# Side-chain chemistry at a nanobody interface with a Roadblock/LAMTOR2 domain protein

A surface that mixes aliphatic side chains, charges and exposed backbone poses a chemical problem: a binder must cover the nonpolar groups without leaving polar ones short of partners. Such a site is formed by the terminal helices and a neighbouring strand of a Roadblock/LAMTOR2 domain-containing protein from Parachela. All structures and effects on binding described here are computed, not measured.

Target sequence: MAEELKRSIQEVMKATPGVRGVVIGDRDGVPILRVHDETVPETAFRPGFLSSVGFATDQASKLGHGKARHIISIHERHQMIHFQMDPLILTVIADADANTGILLSLDKELSDVMEAVRIAVQ

Starting nanobody: QVQLVESGGGLVQAGGSLRLSCAASGFTFSNYAMHWYRQAPGKEREWVAAIEAKSGKAHYADSVKGRFTISRDNAKNTVYLQMNSLKPEDTAVYYCNVLILEGGEIVDDYWGQGTQVTVSA

Modelled complex:
Amino acid sequence: MAEELKRSIQEVMKATPGVRGVVIGDRDGVPILRVHDETVPETAFRPGFLSSVGFATDQASKLGHGKARHIISIHERHQMIHFQMDPLILTVIADADANTGILLSLDKELSDVMEAVRIAVQ
Amino acid sequence: QVQLVESGGGLVQAGGSLRLSCAASGFTFSNYAMHWYRQAPGKEREWVAAIEAKSGKAHYADSVKGRFTISRDNAKNTVYLQMNSLKPEDTAVYYCNVLILEGGEIVDDYWGQGTQVTVSA
């Protein structure tokens, strides 16, 4: 299954231009499953940064617009989308010039993988 | 070493029932969620059902909800799939599966050999 889950993620990555990595983590941002190429820097998995996404999501949800669904950060080289899929966080790492609108569909494309992981950790 | 052995497959008429079993060994069975997958000829393997380790809560793919029931017997290290109201589209090899975690990360997966289920019209 780890190989089968990773293979499933790889197929979605191949089908989606510019995707460089997919990370599934817990509420604290600790990785449970990772699939990425060598262009993704090791610092992308730094616990301090990943936990800060959880904090930002909590604060954004207090602004009177309801629960935040995801966080998008766009940088010089990469963009990242952090999908809130309680109790998990799905993080997509892509080229900065990748189509953000297409990337926003990946939570649906990976829904079966996310369900399998969610059940495995409970 | 981890082993998963499925049994209970066979040929059945549409509308019929089968009960699959998966006997597990080589790990602490009660600590892990167990999954059923299936693969029809020429198709990708698809998830069917899972049962949680602690709560025993069952989860199902939409295509089998209401017809299939997953259960586990921790004393026998066995997970079951009761399949009712079978349809020809349920024809597949059925596999049980476990994901092994260490330190919160998924580090390995294990699969049984599969058991063939064939549903005739």

Numbering is sequential along each chain rather than by an antibody scheme. Initially, binder Ala33, His35, Ala50 and His59 surround target Ile119, while CDR3 spans the target's N-terminus, its C-terminal helix and the strand at Ile32. Each trial mutates the incumbent, the best design so far, and is judged against it.

## 1. Position 104

Gly104→Gln, in CDR3, is predicted to be deleterious. Glycine only grazes target Pro31 and Ile32. Glutamine reaches target Val30, but binder Leu101 loses its packing on Ala120 and binder Glu105 its packing on Ile32. The loop may need glycine's flexibility, and the starting design stays.

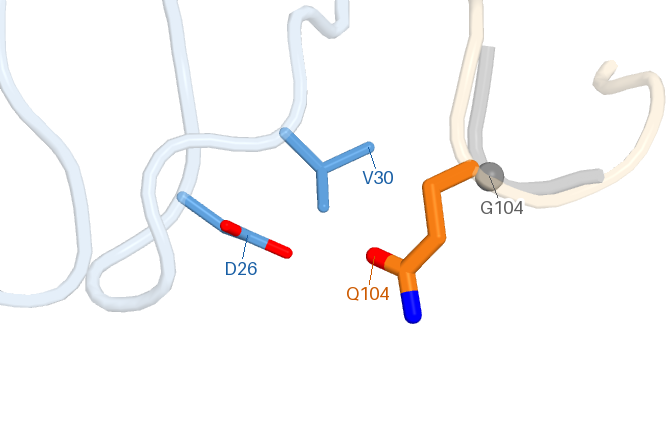
Gly104→Gln near target Asp26 and Val30, with the old side chain in gray, the new in orange and target residues in blue. Throughout, dashed lines are the polar contacts of just the one model drawn; some don't hold up in repeat predictions, and the text doesn't count them.

## 2. Position 57

Lys57→Glu, in CDR2, is predicted to be beneficial and is carried forward. Neither side chain holds a steady contact with the target, so the contacts do not explain the gain. A longer-range effect of reversing the charge is possible.

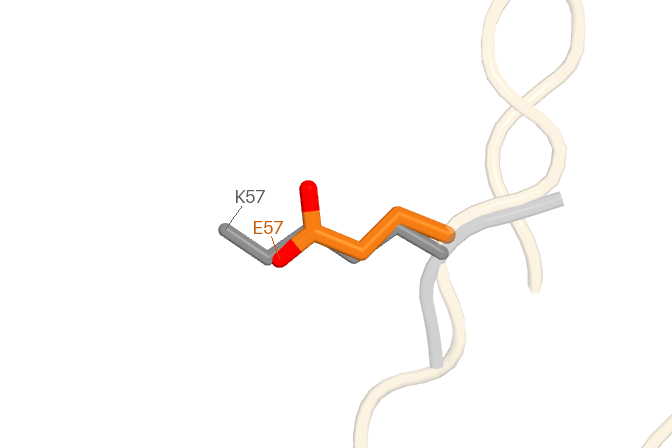
Lys57→Glu, with no target residue close enough to be drawn.

## 3. Positions 99, 107 and 109

For Leu99→Ile/Val107→Thr/Asp109→Gln, all in CDR3, the prediction is beneficial, and all three mutations enter the incumbent. Position 99 still packs on target Leu5 and Ala120, and 107 keeps its backbone hydrogen bond with Met1. Gln109 retains aspartate's contacts, adding packing on target Glu4 and Leu5 and a hydrogen bond to the Leu5 backbone. Binder Tyr37 and Arg45 also reach Glu4, and Ile106 reaches Leu5. A longer, neutral side chain plausibly suits this acidic segment, although no mutation can be credited alone.

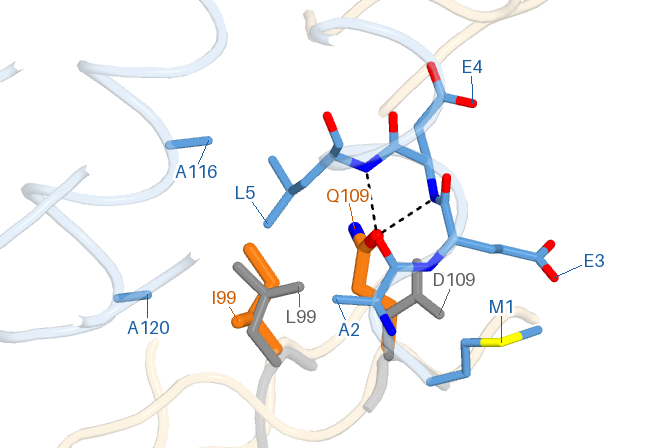
Asp109→Gln and Leu99→Ile beside target Met1 to Leu5, Ala116 and Ala120.

## 4. Positions 52, 101 and 108

Glu52→Lys/Leu101→Val/Asp108→Val is predicted to be strongly deleterious, and no reliable complex emerges. In the incumbent, CDR2 Glu52 brushes target Ile119 and Gln122, while in CDR3 Leu101 packs on Ala120 and Asp108 hydrogen-bonds to the Met1 backbone. The cause cannot be separated among these changes, and none is kept.

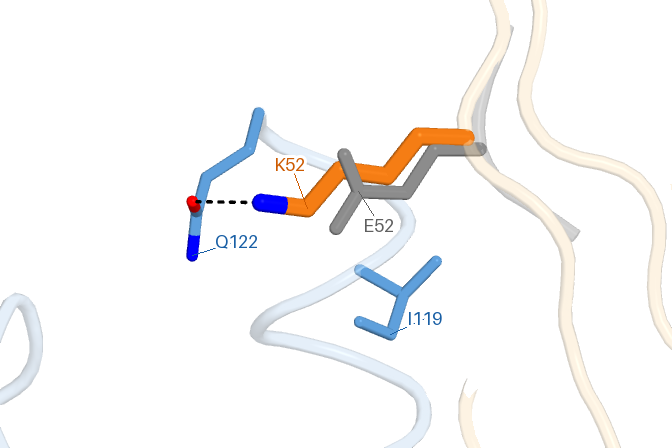
Glu52→Lys near target Ile119 and Gln122.

## 5. Position 59

His59→Val, in CDR2, is predicted to be strongly beneficial and becomes part of the incumbent. Valine gives up histidine's hydrogen bonds to target Glu115 and Arg118 but still packs on Ile119. Binder Glu57 now forms a salt bridge with Arg118, and both it and Glu52 pack on Ile119. Binder His35 leaves Ile119 and Arg45 leaves Glu4, while a like-charge approach between binder Glu44 and target Glu11 disappears. The smaller side chain probably lets CDR2 settle closer, outweighing the lost bonds.

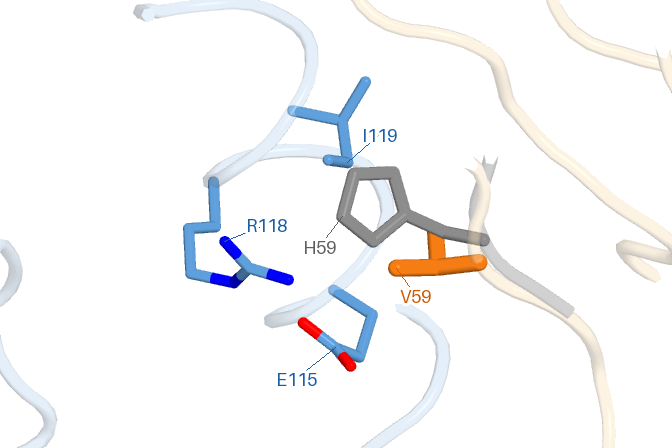
His59→Val beside target Glu115, Arg118 and Ile119.

## 6. Positions 57, 59 and 99

Restoring three starting residues, Glu57→Lys/Val59→His/Ile99→Leu, is strongly deleterious in the prediction and is rejected. Lys57 loses both the salt bridge to target Arg118 and the packing on Ile119, whereas positions 59 and 99 keep their packing partners. Framework Glu44 also loses its salt bridge to target Arg7, although Arg45 gains one to Glu4. The result agrees with the earlier gains at 57 and 59 but leaves the role of 99 unresolved.

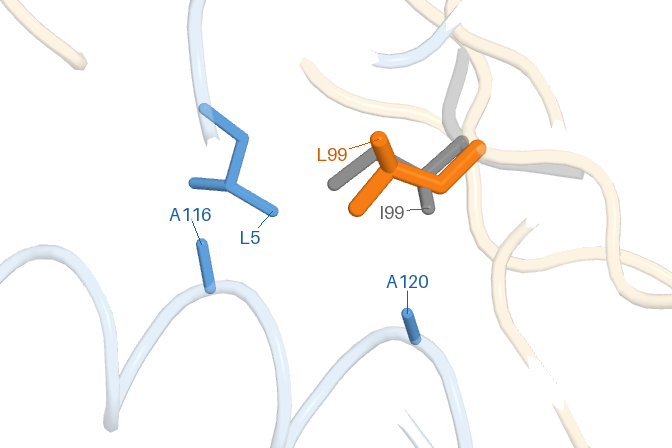
Ile99→Leu among target Leu5, Ala116 and Ala120.

## 7. Positions 33, 35 and 106

A strongly deleterious effect is predicted for Ala33→His/His35→Trp/Ile106→Ser, which has no dependable binding mode and is discarded. In the incumbent, CDR1 Ala33 and His35 lie against target Ile119 and Ala116 respectively. CDR3 Ile106 covers target Leu5, Ile32 and Val117 and pairs with the Ile32 backbone. Crowding in CDR1, loss of hydrophobic cover, or both could be responsible.

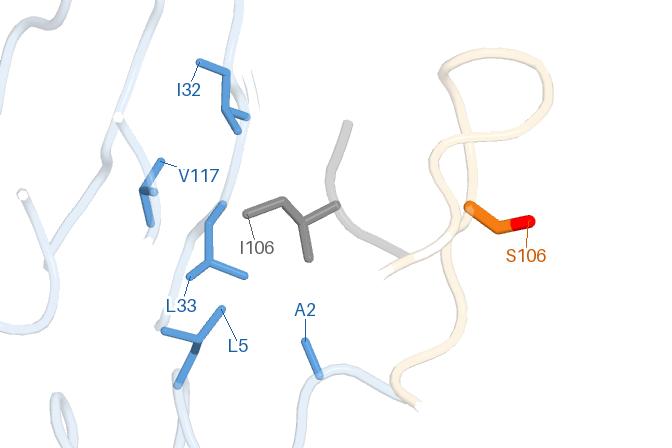
Ile106→Ser, overlaid on the incumbent's pose, near target Ala2, Leu5, Ile32, Leu33 and Val117.

## 8. Position 109

Gln109→Glu is predicted to be strongly deleterious, so glutamine stays. Glutamate hydrogen-bonds to the backbone of target Glu3 and Glu4 but loses all contact with Leu5, as do binder Ile99 and Ile106. The backbone bonds from binder positions 107 and 109 to Met1 also vanish. Because the two side chains are almost identical in shape, the likely cause is a negative charge beside acidic residues, or loss of the amide's hydrogen-bond donor.

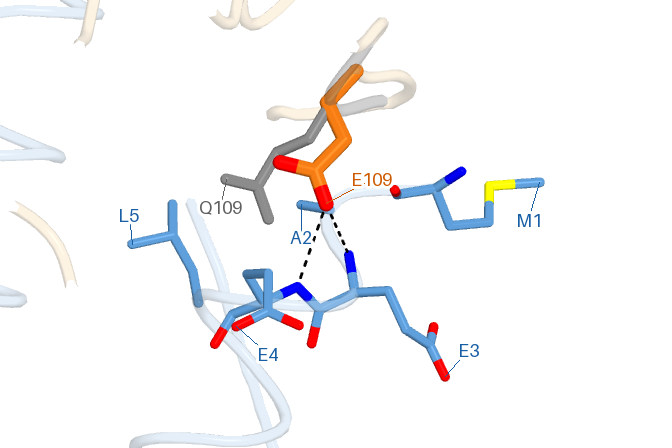
Gln109→Glu beside target Met1 to Leu5.

## 9. Position 57

Glu57→Val is strongly deleterious by prediction and is not retained. Valine has no lasting target contact, forfeiting the Arg118 salt bridge and Ile119 packing. A salt bridge gained between binder Glu105 and target Arg34 does not compensate. As lysine is also disfavored here, the advantage seems to lie in the carboxylate rather than in simply removing a positive charge.

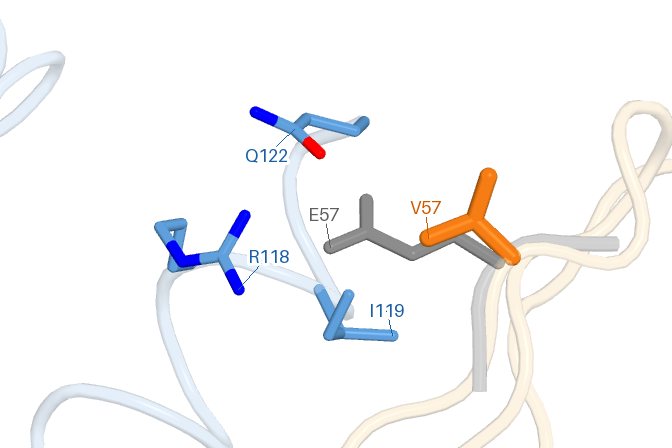
Glu57→Val near target Arg118, Ile119 and Gln122.

## 10. Position 101

Leu101→Ser is predicted to be neutral, leaving the incumbent unchanged. Leucine packs on target Ala120 and Val121, which serine scarcely reaches. Binder Ile106 picks up Val121, perhaps offsetting the loss. A hydrophobic contact can thus be present without being essential.

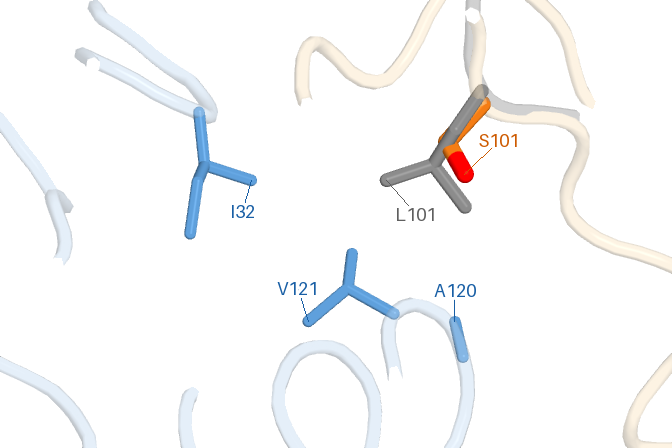
Leu101→Ser near target Ile32, Ala120 and Val121.

## 11. Position 35

For His35→Ile, in CDR1, the predicted effect is strongly deleterious, and histidine is kept. The contact moves from target Ala116 to Ile119, with binder Ile99 taking over Ala116. Binder Glu105 gains contacts with Ile32 and Arg34, but framework Tyr37 and Glu44 lose target Glu4 and Arg7. A branched side chain in place of the flat ring may tilt the nanobody away from the N-terminal helix.

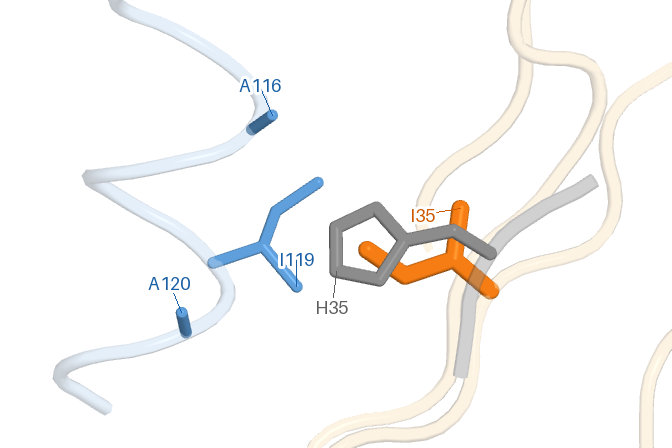
His35→Ile beside target Ala116, Ile119 and Ala120.

## 12. Position 108

Asp108→Ser comes out neutral in the prediction and is not adopted. Aspartate's hydrogen bond to the target Met1 backbone gives way to marginal contact with Met1 and Ala2. That bond appears to contribute little, possibly because water can replace it at the chain end.

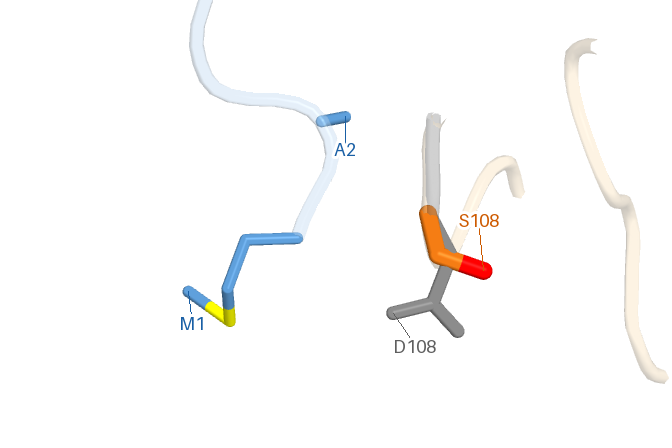
Asp108→Ser beside target Met1 and Ala2.

## 13. Position 109

Gln109→Val is predicted to be strongly deleterious and is dropped, with no credible pose to inspect. Valine is shorter than glutamine and has no polar side-chain group, so it presumably cannot reproduce the hydrogen bonds to the backbone of target Glu4 and Leu5.

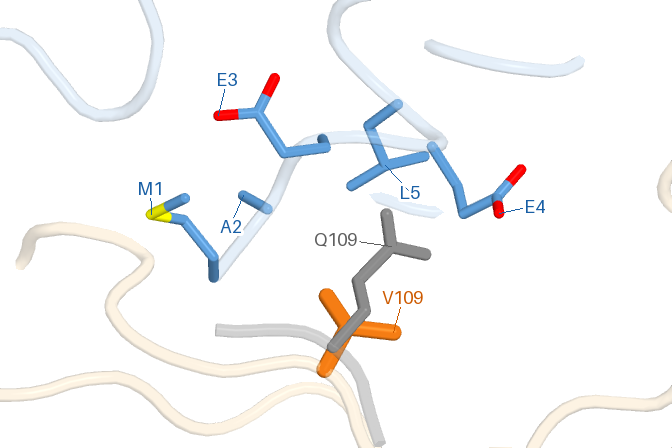
Gln109→Val beside target Met1 to Leu5.

## 14. Position 101

Tested alone, Leu101→Val is predicted to be neutral, and leucine remains. Valine preserves the packing on target Ala120 and Val121. This tolerance suggests that the loss in trial 4 arose at position 52 or 108, although the incumbent has since changed.

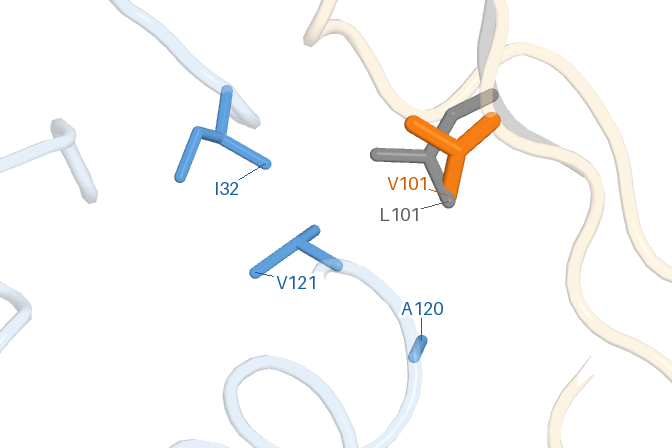
Leu101→Val near target Ile32, Ala120 and Val121.

## 15. Position 109

With Gln109→Tyr, the prediction is strongly deleterious and the placement of the nanobody uncertain, so the incumbent stands. Tyrosine can hydrogen-bond, but its hydroxyl sits beyond a bulky, rigid ring. It probably cannot fit where glutamine packs on target Ala2 and Leu5 and engages the nearby backbone.

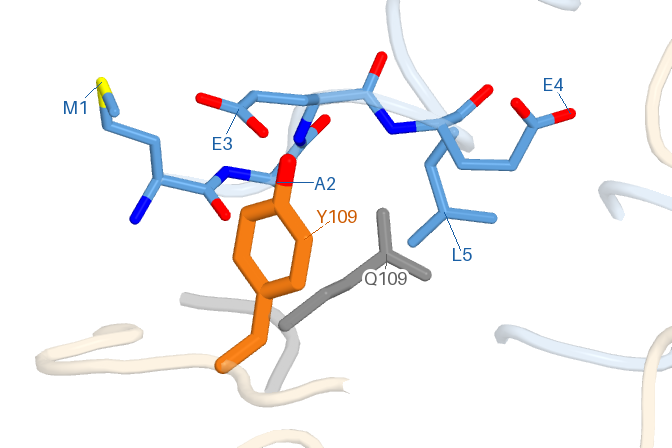
Gln109→Tyr, overlaid on the incumbent's pose, beside target Met1 to Leu5.

## 16. Position 50

Ala50→Phe, in CDR2, is predicted to be strongly deleterious and is set aside without yielding a trustworthy complex. Alanine's methyl group already touches target Ile119, so a phenyl ring would probably collide with the helix rather than add useful packing.

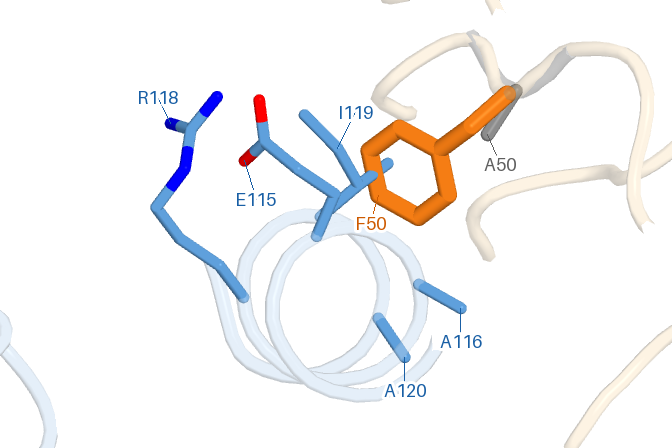
Ala50→Phe, overlaid on the incumbent's pose, against target Glu115, Ala116, Arg118, Ile119 and Ala120.

## 17. Positions 99, 106 and 109

Ile99→Met/Ile106→Val/Gln109→Leu has a strongly deleterious predicted effect and is rejected. Met99 adds packing on target Ala116, but Val106 keeps only its backbone bond to Ile32, losing its packing on Leu5, Ile32 and Val117. Leu109 retains only packing on Ala2. Framework Tyr37 and Glu44 also lose their target contacts, while Trp111 gains a hydrogen bond to Glu4. The losses at 106 and 109 are both plausible causes, but neither is isolated.

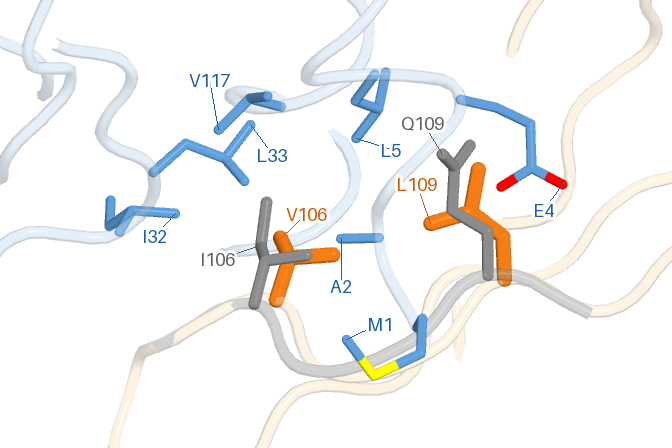
Gln109→Leu and Ile106→Val near target Met1, Ala2, Glu4, Leu5, Ile32, Leu33 and Val117.

## What the target asks of a binder

The best design is that of trial 5, carrying Lys57→Glu/His59→Val/Leu99→Ile/Val107→Thr/Asp109→Gln. It is predicted to bind far better than the start, with a confidently modelled interface.

Final nanobody: QVQLVESGGGLVQAGGSLRLSCAASGFTFSNYAMHWYRQAPGKEREWVAAIEAKSGEAVYADSVKGRFTISRDNAKNTVYLQMNSLKPEDTAVYYCNVIILEGGEITDQYWGQGTQVTVSA

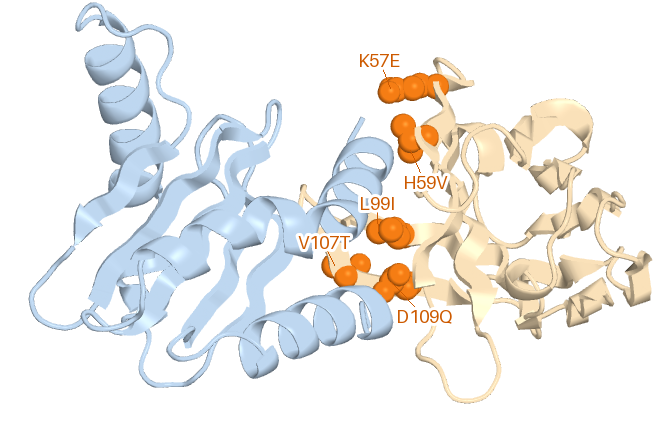
The final complex, with the target in pale blue, the binder in pale orange and side chains that differ from the start as orange spheres.

At the target's C-terminal helix, the predictions favor a close fit around Ile119: a small residue at binder position 50, compact valine at 59, and glutamate at 57 to pair with target Arg118. At binder position 35, histidine against target Ala116 is preferred to isoleucine.

At the target's N-terminus, they favor binder Gln109, whose neutral amide reaches the backbone of Glu4 and Leu5. Binder Ile99 and Ile106 cover the adjoining hydrophobic surface, although neither is tested alone. The better-ranked design also has framework Tyr37 and Glu44 against target Glu4 and Arg7, contacts lost in several deleterious variants.

Binder positions 101 and 108 tolerate smaller side chains. The predictions disfavor glutamine in place of Gly104, aromatic bulk at 50, lysine or valine at 57, and acidic, aliphatic or aromatic replacements for Gln109.